# Reading an Interface: A Four-Helix Minibinder on a DUF2917 Domain

## Two sequences and one site

The target is a DUF2917 domain-containing protein from Burkholderiales, and the sequence shown may be just one domain of it. The binder is a minibinder of 84 residues.

Target sequence: MNSTHTLPIFQRLQGRASAGVKHQTKAMKKNELLSIARPLGYRIDCLQGGLWITQDGDSRDTLLSAGEHHIADGRTRLIVQALEAGVVRIAARAT

Starting binder sequence: SKFYSKFRSFIHELLEVAQKNPEGYKEKAKETKEKMIEMAKEVEESDEEEEKEMFLGFVGKFVNSDDIDEVVTIWHNYRLARNR

Predicted structure:
């Protein structure tokens, strides 16, 4: 059924699939900034408080209330500003 | 407007210095005010009449500010007015 080469390959593929989603949750103080250099495809959730999200060179501002999210659609640096003390969740892959 | 994202970028850089390197705030603020004044000259020459008064008003308030809390307030009010 399995050779020595087959068993390591199966474990590696399983581990890579399970580790493919990465995310962080961070408490932010009022007016604190957080930047993401390569934000394309990231998902940003406002778990508590309010967030103001922008990308360099893009004149659009995105305002998030608690329970809302944003999917980054550009390649330029993304900046999150906390409008009040709160909590942000950032995922490198949109879900 | 093309001027808005440039103004925003200057403010973001200043806020970042205030957060990560407070000792550098005064020098960065001086640099930022100089950049804003130079850009105000470009705004005065632009055909964007609707936003011109808001940009120039913001620059005037920002140039006369003394600390980060005042800057944040001025910038927040400007963003709210622009997004009406």

Everything that follows is computed, structures and outcomes alike: "better" and "worse" describe predicted interfaces, not measured affinities.

The target site has two parts. Strands supply Asn31, Glu32, Leu33, Ser35, Trp52, Thr54, Gln55, Leu63, Ile79 and Gln81. Loops supply the run from Asp56 to Asp61, plus Arg77 and Leu83. So the surface mixes nonpolar patches, acidic residues and one basic residue.

The binder meets it with helices 1 and 4. On helix 1, Tyr4, Ser5 and Arg8 face the loop, while His12, Leu15, Glu16 and Gln19 run past Ile79, Leu33 and Arg77. On helix 4, Val72 touches target Asn31, and Arg79 lies against target Trp52 and hydrogen-bonds to Gln81.

Each mutant is compared with the parent sequence, meaning the best design so far. What does each substitution do?

## From the loop to the Asn31 strand

The first mutant is R8D/L15V, both on helix 1. Arg8 touches target Thr54, hydrogen-bonds to the backbone of Gln55 and Asp58, and forms a salt bridge with Asp61. Leu15 rests on target Leu33. As for R8D/L15V, the binder is predicted to end up binding worse, and the parent sequence stays. The model finds no reliable placement for this mutant, so there are no new contacts to read. Asp8 would set negative charge near target Asp61, a likely problem, but the pair cannot tell us what the shorter Val15 contributes.

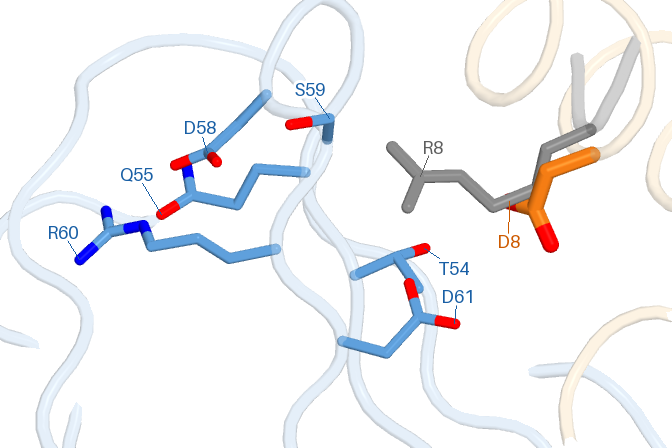
Close-up of R8D laid onto the earlier pose, with the old side chain gray, the new one orange and target residues Thr54, Gln55, Asp58, Ser59, Arg60 and Asp61 blue. Here and below, any dashes link polar atoms that lie close in one sampled model; a bond that most other predictions lack is treated as absent in the text.

Next, H76N on helix 4. His76 only grazes target Leu83. H76N, applied to this binder, is predicted to yield a tighter binder of the target, and it becomes the new parent sequence. Asn76 hydrogen-bonds to target Asn31 and Gln81 and touches Trp52, which the binder's Leu80 now meets too. A compact amide probably suits these polar neighbors.

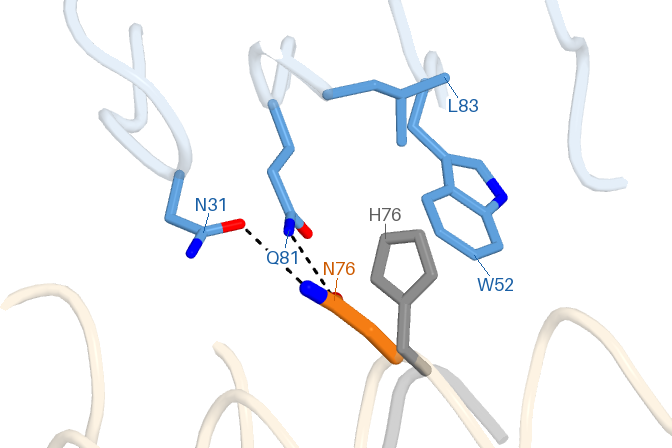
Close-up of H76N with target residues Asn31, Trp52, Gln81 and Leu83.

The next mutant is E16K/N76A. Glu16, on helix 1, forms a salt bridge with target Arg77; Asn76 has the contacts just described. With E16K/N76A introduced, the predicted affinity of the binder for the target falls sharply, and the parent sequence stays. The binding pose is too uncertain to interpret. Lys16 would face Arg77 with like charge, and Ala76 cannot make side-chain hydrogen bonds. Either could hurt, and the pair does not separate them.

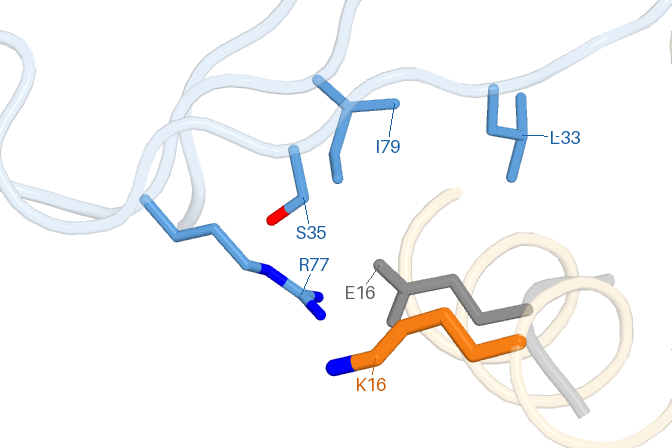
Close-up of E16K laid onto the earlier pose, with target residues Leu33, Ser35, Arg77 and Ile79.

N76Q tests the same helix 4 position with a longer amide. Asn76 still bonds to target Asn31 and Gln81 and touches Trp52. Taken alone, the N76Q variant is predicted to bind the target far less tightly than the parent sequence, which is kept. Again the model commits to no pose. Gln has the same polar group as Asn, so its extra length is the likelier difficulty.

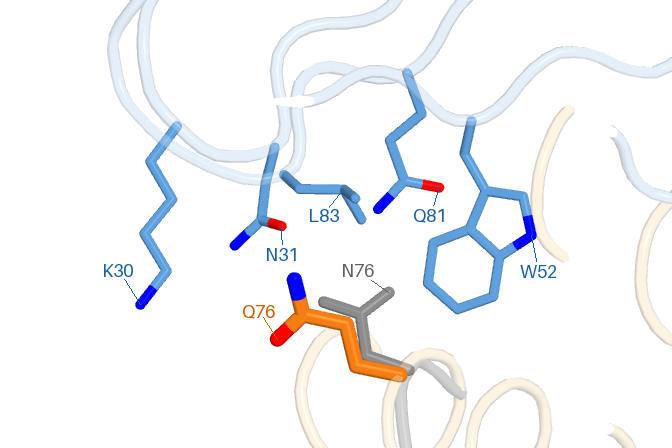
Close-up of N76Q laid onto the earlier pose, with target residues Lys30, Asn31, Trp52, Gln81 and Leu83.

## Along the loop from Asp56 to Asp61

Back to helix 1, with R8E. In the current parent, Arg8 touches target Thr54, hydrogen-bonds to the backbone of Gln55, Asp58 and Arg60, and keeps its salt bridge with Asp61. As for R8E, the binder is predicted to end up binding far worse, so Arg8 remains. No trustworthy arrangement emerges for Glu8. Reversing the charge opposite target Asp61 is the plain suspect.

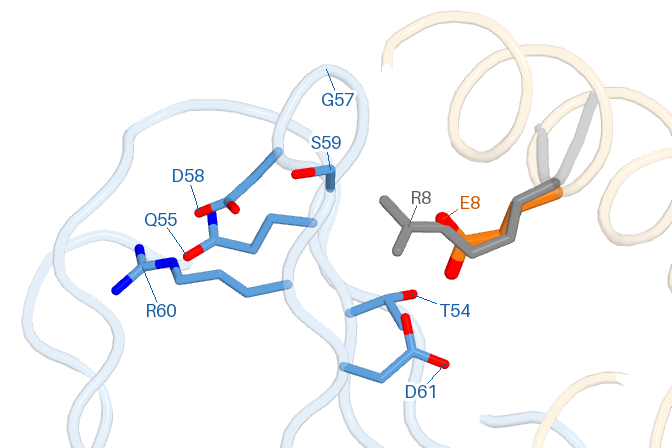
Close-up of R8E laid onto the earlier pose, with target residues Thr54, Gln55, Gly57, Asp58, Ser59, Arg60 and Asp61.

Now R8E/E16K, which reverses two charges on helix 1. Arg8 has the loop contacts just listed, and Glu16 has its salt bridge with target Arg77. R8E/E16K, applied to this binder, is predicted to yield a far looser binder of the target, and neither substitution is carried forward. The pose is unresolved here too. Both changes would put like charges together, but R8E alone already fares this badly, so Lys16's share stays hidden.

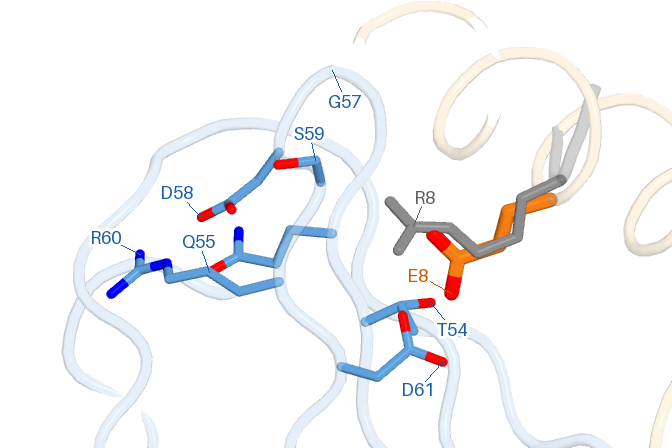
Close-up of R8E, from the double mutant, laid onto the earlier pose, with target residues Thr54, Gln55, Gly57, Asp58, Ser59, Arg60 and Asp61.

S5R sits one turn earlier on helix 1. Ser5 is a small residue resting on target Gly57. With S5R introduced, the predicted affinity of the binder for the target drops steeply, and the parent sequence stands. The model offers no dependable contacts for Arg5. A much larger side chain may simply not fit where Ser5 meets the loop.

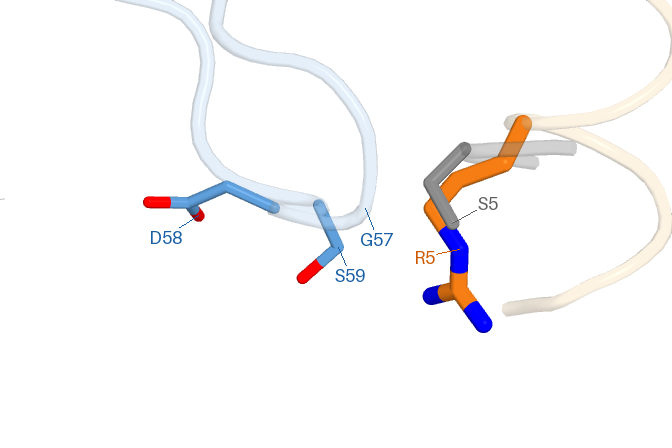
Close-up of S5R with target residues Gly57, Asp58 and Ser59.

## Around Trp52

R79D moves us to helix 4. Arg79 lies against target Trp52, forms a salt bridge with Asp61 and hydrogen-bonds to Gln81. Taken alone, the R79D variant is predicted to bind the target far less tightly than the parent sequence, which remains in place. Asp79 has no well-defined pose. Its negative charge would replace the partner of target Asp61 with a repelling group, a likely cause.

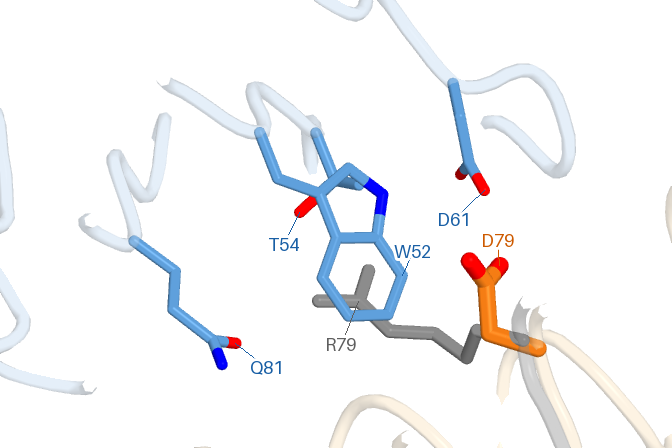
Close-up of R79D with target residues Trp52, Thr54, Asp61 and Gln81.

R79L puts a nonpolar side chain at the same place, where Arg79 has the same three partners. As for R79L, the binder is predicted to end up binding worse, though not drastically so, and Arg79 stays. This time the contacts can be read: Leu79 still touches Trp52, and the binder's Arg8, His12 and Trp75 join it there, while Leu80 leaves. Leu cannot replace Arg79's salt bridge or hydrogen bond, and the added contacts with Trp52 apparently do not compensate.

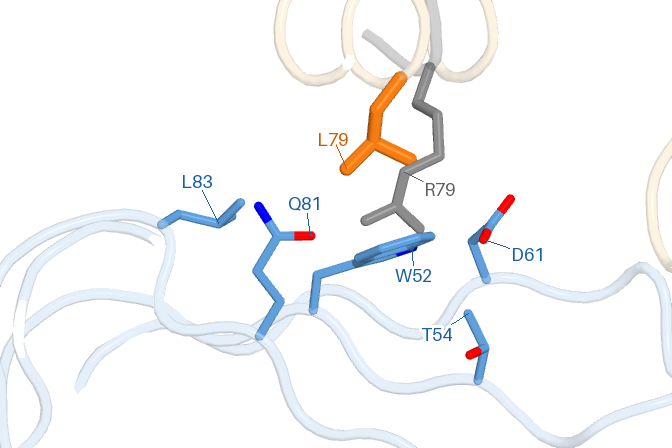
Close-up of R79L with target residues Trp52, Thr54, Asp61, Gln81 and Leu83.

## Between Asp56 and Leu33

S9E is on helix 1, beside Arg8. Ser9 makes only slight contact with target Asp56 and Arg77. S9E, applied to this binder, is predicted to yield a tighter binder of the target, and Glu9 enters the parent sequence. Glu9 rests against Asp56 and hydrogen-bonds to the backbone of Gly57. It also brings two negative charges close together, so the gain comes despite some expected repulsion; the new hydrogen bond may outweigh it.

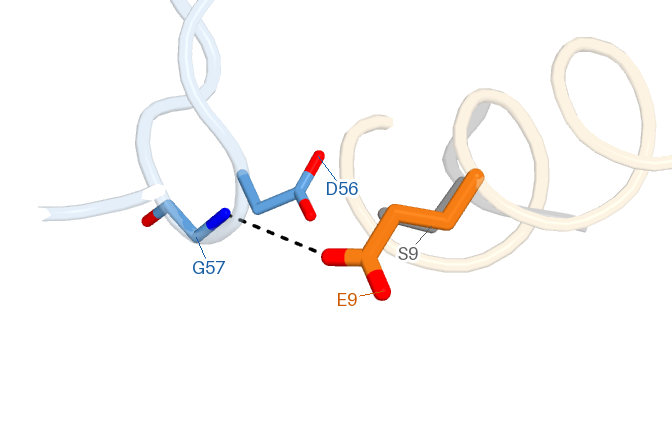
Close-up of S9E with target residues Asp56 and Gly57.

Q19N lies farther along helix 1. Gln19 hydrogen-bonds to the backbone of target Leu33. With Q19N introduced, the predicted affinity of the binder for the target falls a long way, and Gln19 is retained. The new pose is not reliable enough to describe. Asn carries the same amide on a shorter side chain, so lost reach is a reasonable inference.

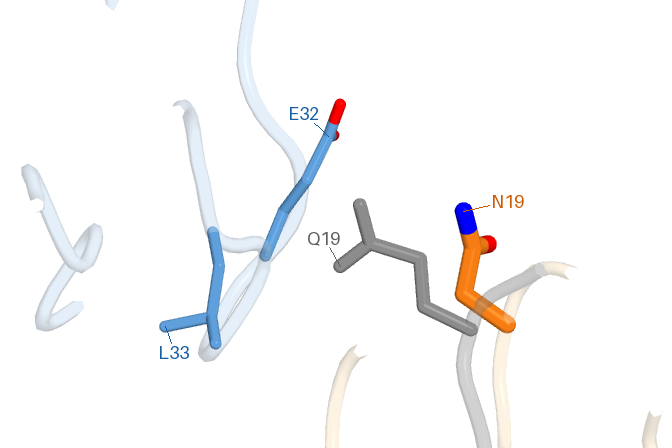
Close-up of Q19N laid onto the earlier pose, with target residues Glu32 and Leu33.

S5V returns to the residue facing target Gly57. Ser5 touches that glycine and nothing else on the target. Taken alone, the S5V variant is predicted to bind the target far less tightly than the parent sequence, which is unchanged. Val5 keeps Gly57 and adds Ser59. Elsewhere, though, Tyr4 loses Ser59, Arg8 loses its hydrogen bond to the backbone of Arg60, and Asn76 loses Trp52. Val is bulkier than Ser, which may disturb the fit around it.

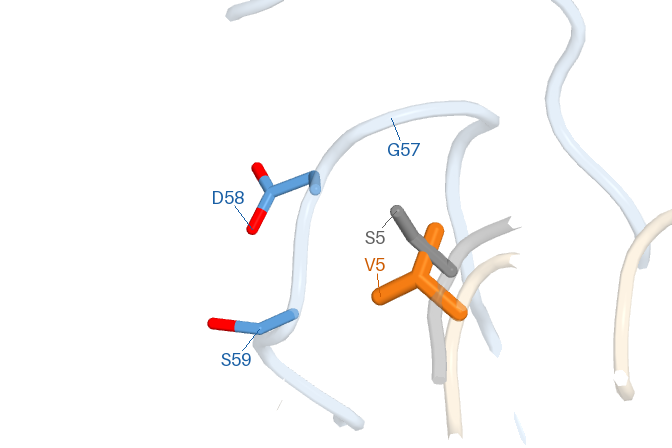
Close-up of S5V, with the old binder laid onto the new pose and target residues Gly57, Asp58 and Ser59.

## Trp52, Arg77 and Leu33

R79I gives helix 4 a branched nonpolar residue. Arg79 again touches target Trp52, pairs with Asp61 and hydrogen-bonds to Gln81. As for R79I, the binder is predicted to end up binding far worse, and the parent sequence holds. Ile79 keeps only Trp52. The binder's Trp75 gains a hydrogen bond to Gln81 and Arg82 a salt bridge with Asp61, but Asn76 and Leu80 leave Trp52, and Arg8 loses the backbone of Arg60. Ile has no polar group to replace Arg79's own bonds, and the partial substitutes seem insufficient.

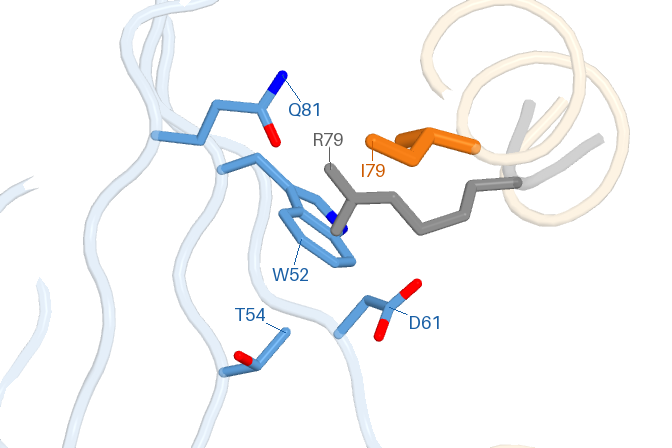
Close-up of R79I with target residues Trp52, Thr54, Asp61 and Gln81.

E16M/V72L changes both helices. Glu16 holds its salt bridge with target Arg77, and Val72 touches Asn31. E16M/V72L, applied to this binder, is predicted to yield a tighter binder of the target, and both substitutions join the parent sequence. Met16 lies only lightly near Leu33 and Arg77, Leu72 keeps Asn31, and the binder's Glu13 takes up the salt bridge with Arg77. That handover may explain why losing Glu16 is tolerated; the credit cannot be divided between the two substitutions.

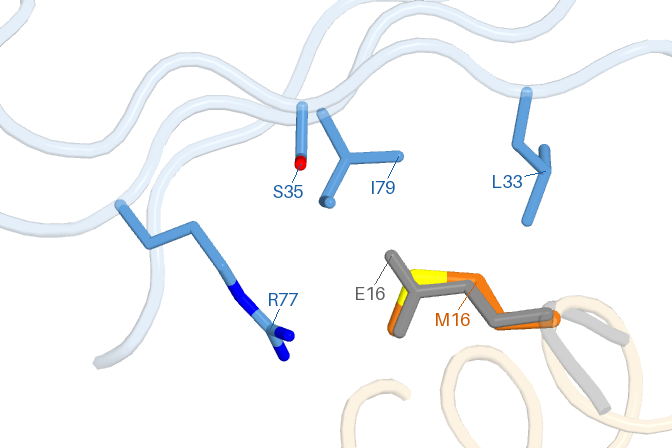
Close-up of E16M with target residues Leu33, Ser35, Arg77 and Ile79.

Q19T/R79I comes next. In this parent, Gln19 hydrogen-bonds to the backbone of target Leu33, while Arg79 touches Trp52 and hydrogen-bonds to Gln81. With Q19T/R79I introduced, the predicted affinity of the binder for the target falls, and neither substitution is kept. Thr19 has no lasting partner on the target. Ile79 stays on Trp52, joined by Arg8, His12 and Trp75, while Leu80 departs and Arg8 loses the backbone of Arg60. Two hydrogen-bonding side chains have given way to a shorter one and a nonpolar one, a likely cost that cannot be apportioned.

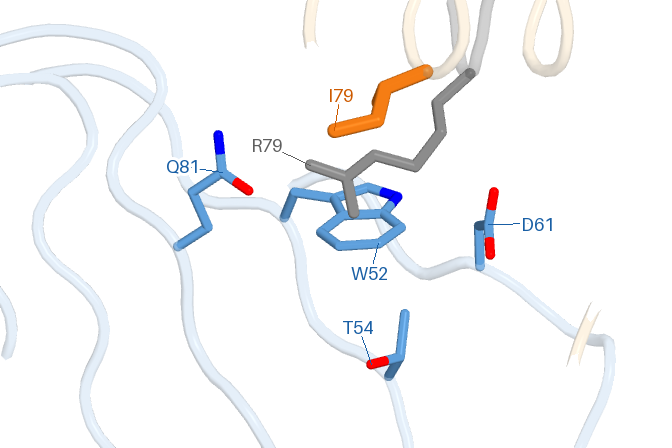
Close-up of R79I, from the Q19T/R79I mutant, with target residues Trp52, Thr54, Asp61 and Gln81.

L15R/R79I pairs a charged residue on helix 1 with the same Ile on helix 4. Leu15 rests on target Leu33; Arg79 has the contacts just given. Taken together, L15R/R79I is predicted to bind the target far less tightly than the parent sequence, which carries on. The model cannot place the complex with confidence. Arg15 would bring charge to a nonpolar contact, a plausible harm, but R79I has its own poor record.

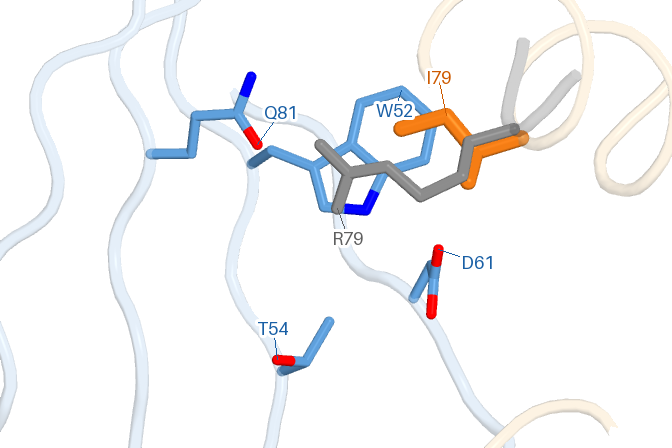
Close-up of R79I, from the L15R/R79I mutant, laid onto the earlier pose, with target residues Trp52, Thr54, Asp61 and Gln81.

## Ser59, Trp52 and Leu33

R82K sits near the end of helix 4. Arg82 hydrogen-bonds to the backbone of target Ser59. As for R82K, the binder is predicted to end up binding far worse, and Arg82 stays. Lys82 finds no stable partner. The binder's Asn83 picks up Asp61, but Tyr4 loses Ser59, Ser5 loses Gly57, and Arg8 loses the backbone of Arg60. Both residues are positively charged, so charge alone seems not to be enough; Arg's larger hydrogen-bonding group may matter.

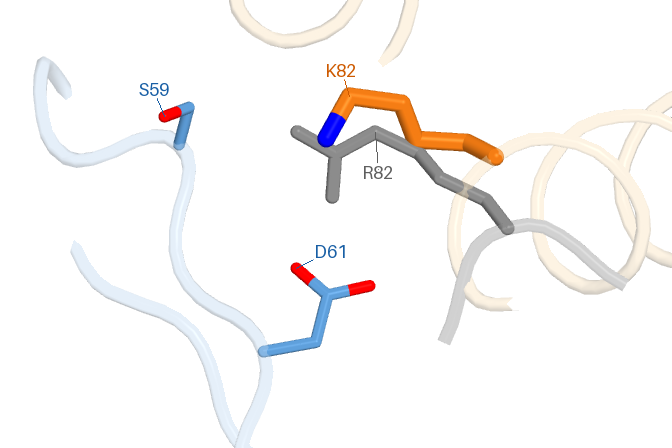
Close-up of R82K with target residues Ser59 and Asp61.

W75F exchanges one aromatic residue for a smaller one on helix 4. Trp75 has only a marginal contact with target Gln81. W75F, applied to this binder, is predicted to yield a tighter binder of the target, and Phe75 becomes part of the parent sequence. Phe75 rests on Trp52, Arg8 reaches Ser59, and Arg79 now touches Asp61 and Leu63. The price is Asn76's hydrogen bonds to Asn31 and Gln81, and Arg79's to Gln81. Aromatic contact with Trp52 may help repay those losses.

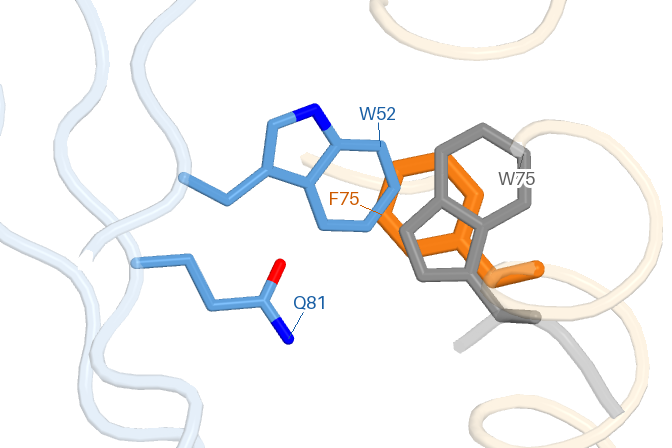
Close-up of W75F with target residues Trp52 and Gln81.

M16W enlarges a nonpolar residue on helix 1. Met16 now rests on target Leu33 and Ile79. With M16W introduced, the predicted affinity of the binder for the target holds steady, and the parent sequence keeps Met16. Trp16 touches Leu33 and Leu34 instead. One nonpolar contact replaces another, which fits the even result.

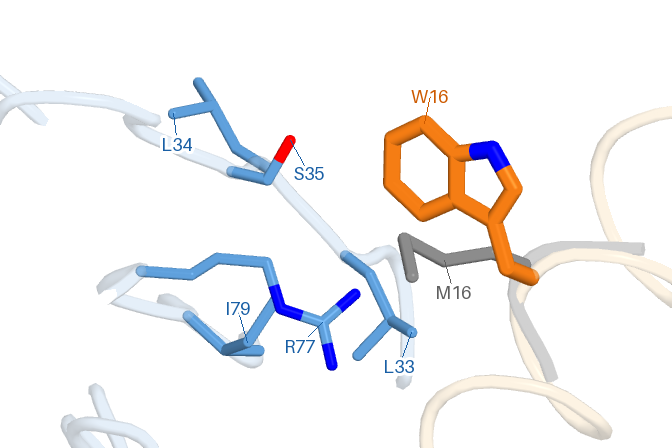
Close-up of M16W with target residues Leu33, Leu34, Ser35, Arg77 and Ile79.

## The assembled complex

The best design overall is therefore the parent sequence that M16W leaves in place. It carries H76N, S9E, E16M, V72L and W75F, and it is predicted to bind far better than the starting design.

Final binder sequence: SKFYSKFREFIHELLMVAQKNPEGYKEKAKETKEKMIEMAKEVEESDEEEEKEMFLGFVGKFVNSDDIDEVLTIFNNYRLARNR

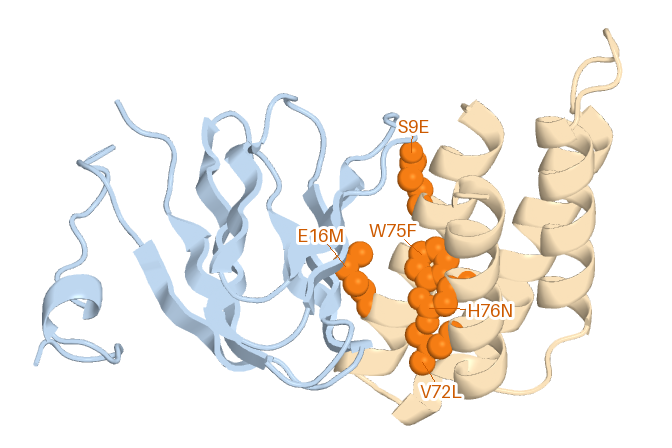
The whole final complex, with the target pale blue, the binder pale orange and the side chains that differ from the start shown as orange spheres.

## What this target wants from a binder

At the loop, the predictions favor Arg at position 8, which pairs with target Asp61 and hydrogen-bonds to the backbone around it. Acidic replacements fare badly. Position 5 favors small Ser against Gly57; both bulkier residues tried there do far worse. Glu9 is favored despite its closeness to Asp56, so a nearby like charge is a caution rather than a veto.

Along Leu33, keep Gln19 for its reach to the backbone. Leu15 looks well suited, though both of its replacements were tested only in pairs. Position 16 accepts Met or Trp about equally, provided Glu13 can serve Arg77. Lys16 appears only in failing pairs, so its own effect is unproven.

On helix 4, keep Arg79: it combines contact with Trp52 and polar or charged partners, and neither Asp nor a purely nonpolar residue replaces it. Phe75 suits Trp52. Asn76 is favored over His and Gln, although its hydrogen bonds are gone from the final model, so its value there is less clear. Leu72 is acceptable against Asn31, its separate effect unknown. Arg82 is favored over Lys, even though it is not among the main contacts of the final model.

In short, the predictions favor positive charge toward Asp61, negative charge toward Arg77, nonpolar side chains on Leu33 and Ile79, and an aromatic on Trp52. They advise against bulk at Gly57, acid opposite Asp61, and trading a well-placed hydrogen bond for nonpolar contact alone.